Shaping a minibinder against signal peptidase I

The surface our binder covers has two parts: a helix bearing exposed hydrophobic side chains and lysines, and a neighbouring patch of strands and loops. It belongs to signal peptidase I from Paenibacillaceae, an enzyme that removes signal peptides from exported proteins.

Here is the target: MKQKNDAPLFIFVEQIIHKKGWIEIPAHGSSMYPLIREGNICRFHQVQHKKIRKGDVILFHSSSGELIAHRLHTFVQQQDKELYLCKGDSNLGMDEPISFKQILGVLYSIRKTRKDILMTDLRIALWSKAMVTLPFLSRGVNRYLSRKKAQATRGTAI

And here is the 65-residue starting binder: MIDFEIELEADPNGFKLPFIIYFEDGSKEEFEFYFKYSDSGGFKLTPKDDEEQIEKAVEIIKENQ

Predicted complex (target, then binder):
């Protein structure tokens, strides 16, 4: 019976990041829409304690054994432990709180079809701050995606 | 000392990660992992019996630091 931080997948990715300083992973789904879209290649860099800030997108190992990349919204202190509360940009609710030892990396860049986007770009930093401070943005994104999905599944009447 | 190649091959349900370790004596160890996307937008190893192979790869990496 292994702790989540001792899971083979977590250790595998941890070792790659330790040796190379980064890992690239293809994005799937819409949880980080519109910033990260399906098929974008996300580069995650090694994380340093105390260097993680609200608005960062972090790669972490969930309690269900998955690797997930979501945005850090806030920190919570619990019995001298610092916990991290993350959420996908298009999600309405927070993920389960995580500890630092579940964190594998921080998003550095996103490779799009024609260009790379750096998380340090001013417009990206503003989006990051807006997502953390303005919850109605996530609701708007979620609603937009739900409407777009409904339009696609209804198809066109001939 | 250890070198590896990653060549992502995505499909709608996941991505493939070929992982090749090159040793100093000229031999190599080849792995091919498949990761399935989850409903939460993350990914996990599948099928589950590939955990044995990822554990082997991890052990080799650790021993060769």
């Amino acid at each position: 019976m292994k702790q989540k931080n001792d899971a083979p997948l977590f250790i595998f990715v941890e070792q790659i990041i330790h040796k190379k300083g980064w890992i690239e992973i293809p994005a799937h789904g819409s949880s980080m829409y519109p910033l990260i879209r399906e098929g974008n290649i996300c580069r995650f860099h090694q994380v340093q304690h105390k260097k993680i800030r609200k608005g960062d997108v972090i790669l972490f190992h969930s309690s269900s054994g998955e690797l997930i990349a979501h945005r850090l919204h806030t920190f919570v202190q619990q019995q001298d432990k610092e916990l991290y509360l993350c959420k996908g940009d298009s999600n309405l609710g927070m993920d389960e709180p995580i500890s630092f030892k579940q964190i594998l990396g921080v998003l550095y860049s996103i490779r799009k079809t024609r260009k790379d986007i750096l998380m340090t770009d001013l417009r990206i930093a503003l989006w990051s701050k807006a997502m953390v401070t303005l919850p109605f943005l996530s609701r708007g994104v979620n609603r937009y995606l739900s409407r777009k999905k409904a339009q696609a599944t209804r198809g066109t009447a001939i | 000392m250890i070198d590896f190649e990653i060549e992502l091959e995505a499909d709608p349900n996941g991505f493939k990660l070929p992982f090749i370790i090159y040793f100093e004596d000229g031999s190599k160890e080849e792995f091919e992992f498949y990761f399935k996307y989850s409903d939460s937008g993350g990914f996990k190893l599948t099928p589950k019996d590939d955990e044995e192979q990822i554990e082997k790869a991890v052990e080799i990496i650790k021993e060769n630091q």

The binder lays four strands and a helix against this surface. All the structures and outcomes that follow come from computation, with no experimental measurement. Each mutant is compared with the parent, the best design so far.

We begin with L17M, on the binder's second strand, where leucine only grazes target F12. The mutant is predicted to bind far better and becomes the parent. Methionine packs against F12, probably because its longer, flexible chain can reach the ring. Binder L8 also picks up target I25 and I41, and binder K62 meets target Q15.

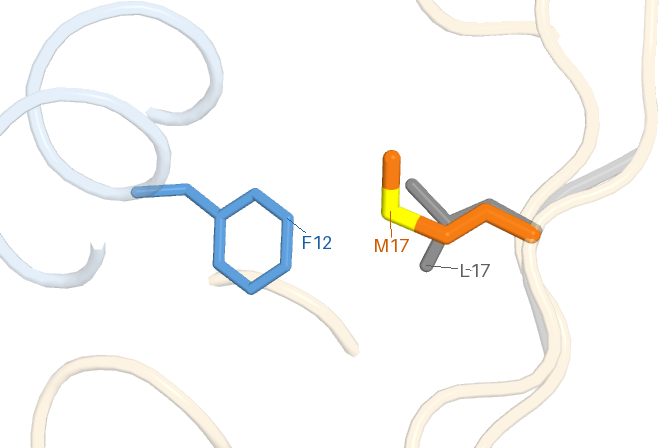
L17M beside target F12, with the old side chain gray, the new one orange and target residues blue. In every panel, a dashed line is a polar contact in that particular model; the text counts only contacts that most of the models share.

F33K changes a third-strand phenylalanine that also rests on target F12. Predicted affinity falls steeply, and no reliable complex emerges. A charged amine is presumably a poor substitute for a ring in this hydrophobic cluster.

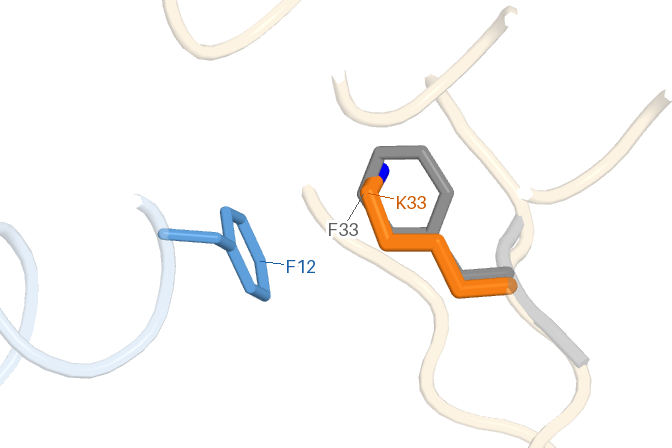
F33K with target F12.

Back on the second strand, F19Y adds a hydroxyl to a ring touching target F12 and I16. It scores below the parent. Tyrosine keeps both contacts, though binder L8 loses target I41. Perhaps the hydroxyl is awkward to accommodate in these nonpolar surroundings.

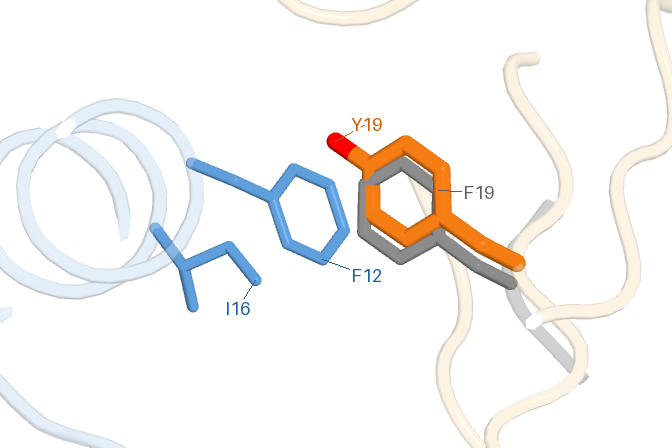
F19Y with target F12 and I16.

In A10V+Y37F, the first-strand alanine has no lasting target contact, while the third-strand tyrosine lies against target H28. The pair is predicted to be beneficial, and we keep both swaps. Valine reaches target P26 and phenylalanine stays on H28, although binder L8 lets go of target I25. The added nonpolar packing may help, but we cannot divide the credit.

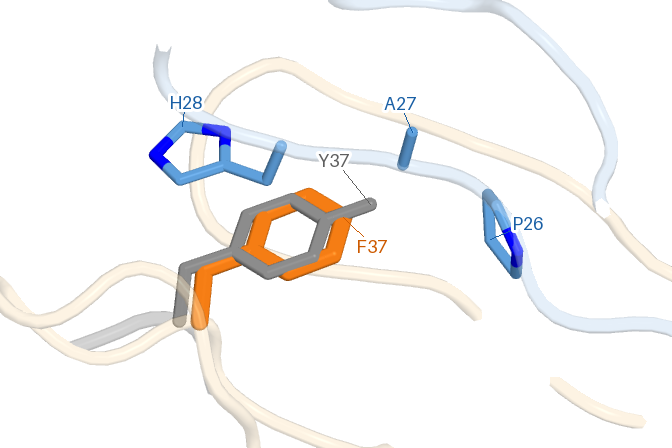
Y37F with target P26, A27 and H28.

L8Q+F33R replaces a first-strand leucine lying across target E24, P26 and I41, along with the ring on target F12. This mutant is far inferior by the score and has no dependable binding pose. Arginine may repeat the trouble seen with lysine at position 33, so we cannot judge the glutamine separately.

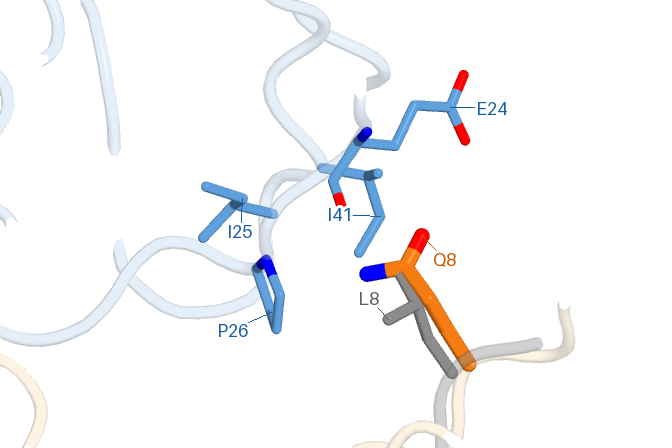
L8Q laid onto the parent's pose, with target E24, I25, P26 and I41.

Now take P12T+F15S. The binder's loop proline brushes target H28, and its second-strand phenylalanine packs against target P26. The prediction is strongly deleterious. Threonine makes no stable contact, and serine still touches P26. Despite some gains elsewhere, binder V10 loses P26, and binder F35 and F43 lose target L9. Removing a large ring and a rigid proline may shift how the sheet sits.

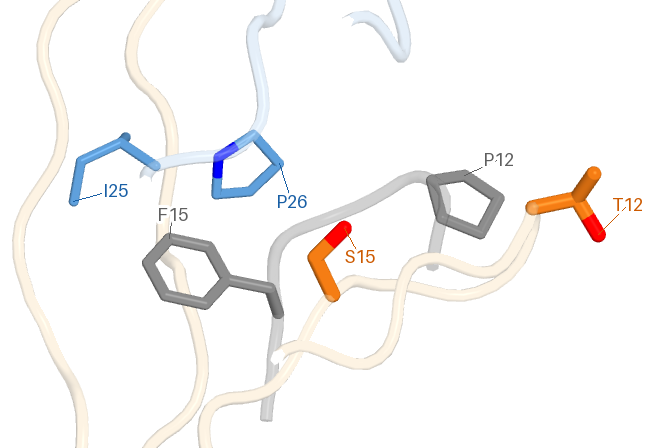
F15S and P12T with target I25 and P26.

D11E+F43I combines an aspartate that has no regular target partner with a fourth-strand phenylalanine touching target L9, I25 and L67. Binder position 43 also forms a backbone hydrogen bond with L67. The pair is predicted to be neutral, so the parent stays. Glutamate finds no partner either, while isoleucine loses L9 but keeps the rest. The backbone pairing and a hydrophobic side chain may be enough here.

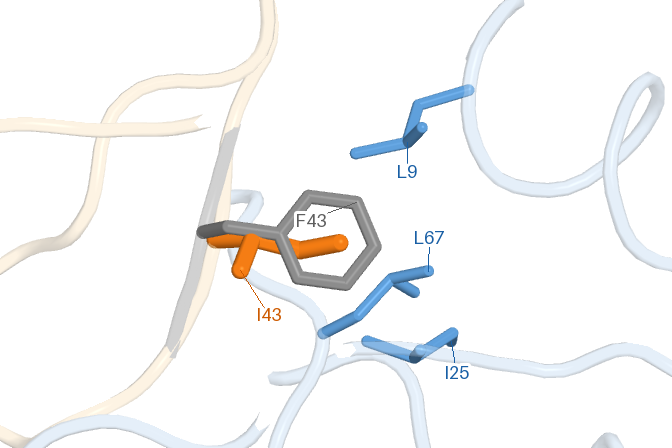
F43I with target L9, I25 and L67.

F4E+L8F alters the first strand, where phenylalanine lies on target K19 and K20, and leucine on target E24, P26 and I41. It is predicted to bind much worse. Glutamate forms a salt bridge with K20 but leaves K19, and the new ring adds target I25. Meanwhile, binder I6 loses target I16 and binder M17 loses target F12. The new contacts seem to come at the expense of packing on the target helix, and either swap could be responsible.

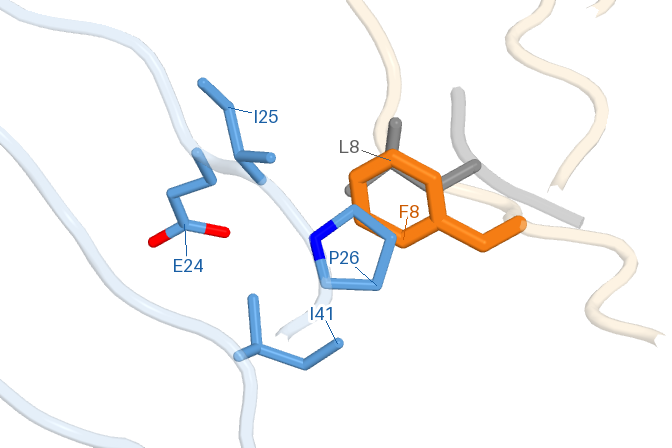
L8F with target E24, I25, P26 and I41.

With F19L we return to the ring on target F12 and I16. Predicted affinity falls. Leucine holds F12 but no longer reaches I16. Together with the tyrosine result, this suggests that the site prefers both the reach and the nonpolar edge of phenylalanine.

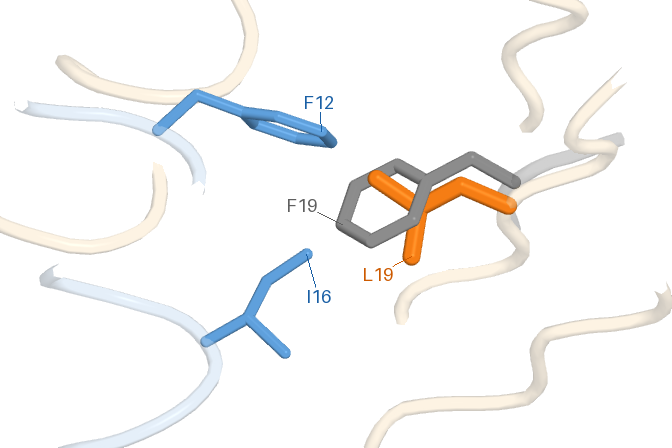
F19L with target F12 and I16.

F4L+V58S changes the ring on target K19 and K20, and a valine on the binder's helix that contacts target I11 and F12. It scores above the parent and takes its place. Leucine keeps both lysines, while serine only skims target P8, I11, F12 and Q15. Binder A57 now packs on F12, and binder I2 and I61 on K19. Smaller side chains may let the surfaces settle closer, though neither swap is tested alone.

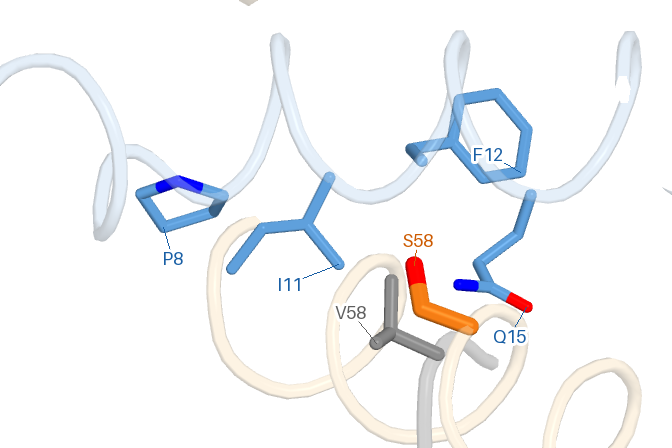
V58S with target P8, I11, F12 and Q15.

In M1L+I6V, the terminal methionine just touches target K19, and the first-strand isoleucine packs against target I16. The pair is predicted to be deleterious. Leucine has no persistent contact, valine merely grazes target K20, and binder K62 loses target Q15. A plausible explanation is that valine is too short to reach I16.

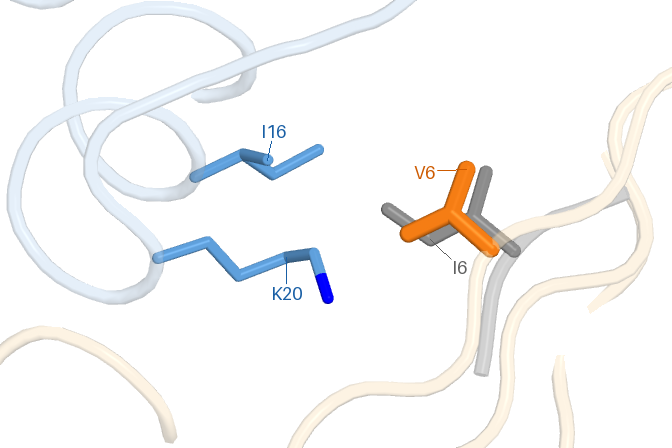
I6V with target I16 and K20.

F15H+F37D replaces the rings resting on target P26 and H28, respectively. The mutant scores far below the parent, and the model cannot place it with confidence. Both swaps make hydrophobic contacts more polar, and aspartate is also costly to strip of water, so either could contribute.

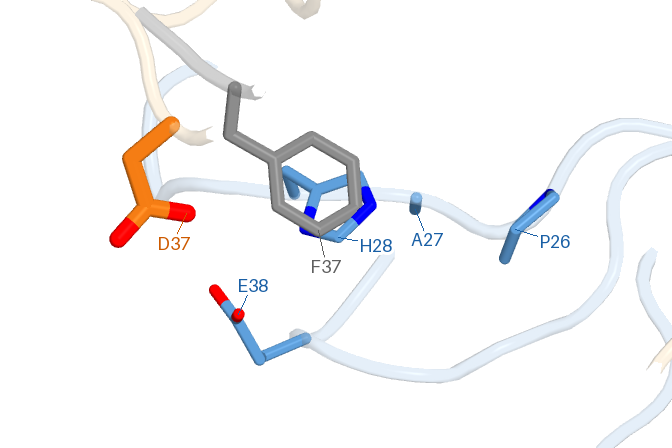
F37D with target P26, A27, H28 and E38.

Next is L4D+L45H. The first leucine lies along target K19 and K20, and the second, on the fourth strand, lightly touches target L9. Predicted affinity drops sharply, leaving no trustworthy pose. An acid beside lysines sounds attractive, but their long hydrocarbon stems may favor a nonpolar neighbour. Histidine could also disturb packing within the binder.

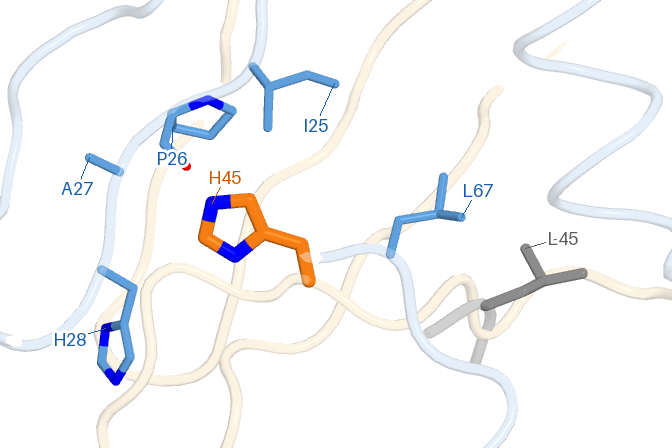
L45H laid onto the parent's pose, with target I25, P26, A27, H28 and L67.

V10L enlarges the first-strand side chain on target P26. The score is essentially unchanged, and valine stays. Leucine makes the same contact, so the extra carbon apparently adds little.

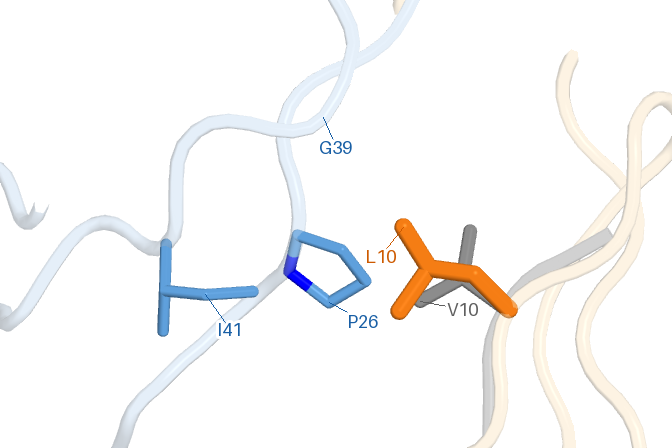
V10L with target P26, G39 and I41.

L4F+F15Y restores the original ring at the position touching target K19 and K20, and adds a hydroxyl to the ring on target P26. It is predicted to bind far worse. Phenylalanine packs on target Q15 and K19 and makes a backbone hydrogen bond to K19, while tyrosine keeps P26. Binder I61 gains target F12, but binder I2 loses K19 and binder L8 loses target E24 and I41. The first strand may be displaced, though we cannot say by which swap.

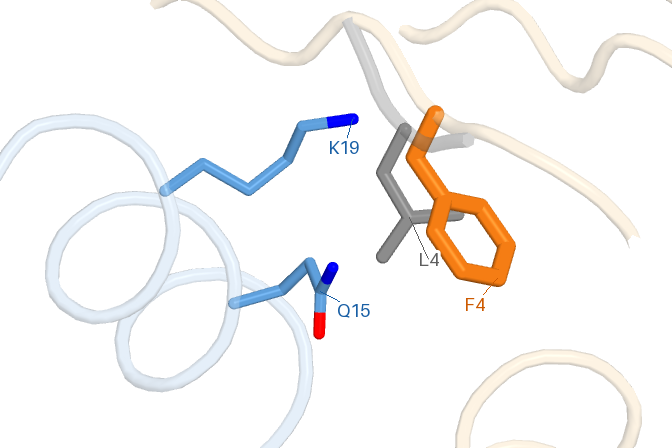
L4F with target Q15 and K19, the old binder laid onto the new pose.

I2W+I61Q changes a loop isoleucine on target K19 and a helix isoleucine on target Q15 and K19. By the score it is much inferior, and no convincing complex forms. Tryptophan may crowd the lysine, or glutamine may weaken the nonpolar packing beside it.

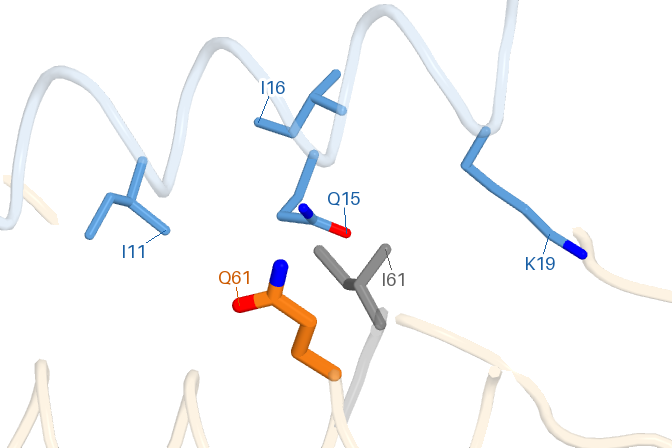
I61Q laid onto the parent's pose, with target I11, Q15, I16 and K19.

In S38T+K62I, the third-strand serine hydrogen-bonds to target E66, and the helix lysine lies against target Q15. Predicted affinity rises, and both swaps are kept. Threonine preserves the hydrogen bond and adds packing on E66, while isoleucine stays on Q15. Threonine's methyl group and its preference for strands may help, as may the more hydrophobic isoleucine.

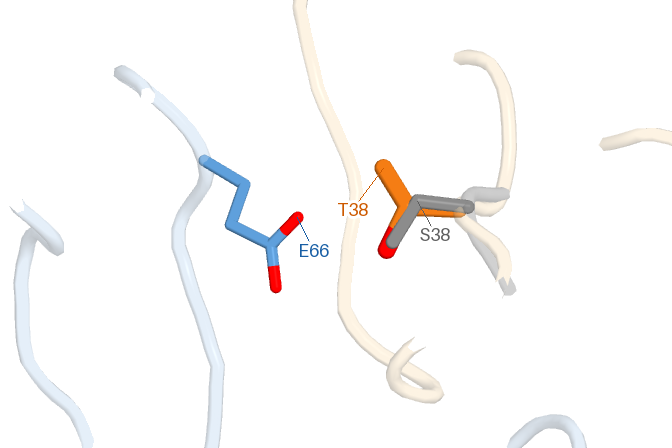
S38T with target E66.

That mutant is our best design, carrying F4L+A10V+L17M+Y37F+S38T+V58S+K62I. It is predicted to bind far better than the start, with a confidently modelled interface.

Its sequence is: MIDLEIELEVDPNGFKMPFIIYFEDGSKEEFEFYFKFTDSGGFKLTPKDDEEQIEKASEIIIENQ

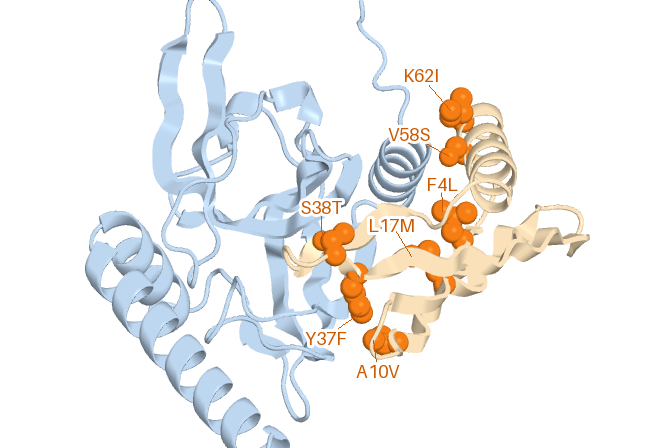
The final complex, with the target pale blue, the binder pale orange and side chains that differ from the start as orange spheres.

So what does this target want? The predictions favor hydrophobic cover for target F12 and I16, with methionine at binder position 17, phenylalanine at 19 and 33, and isoleucine at 6. Around target K19 and K20 they favor aliphatic side chains at binder positions 2, 4 and 61, with a small residue at 58 and isoleucine at 62 nearby. Over target P26 and H28, they favor leucine at 8, valine or leucine at 10, and phenylalanine at 15 and 37. Binder position 43 keeps a hydrophobic side chain and its backbone pairing with target L67, while threonine at 38 offers a hydroxyl to target E66.

The predictions argue most directly against a positive charge at binder position 33, and against tyrosine or leucine at 19. With less certainty, because those swaps come in pairs, they also discourage acids at 4 and 37, more polar residues at 8, 15 and 61, added bulk at 2 and 8, and a shorter side chain at 6.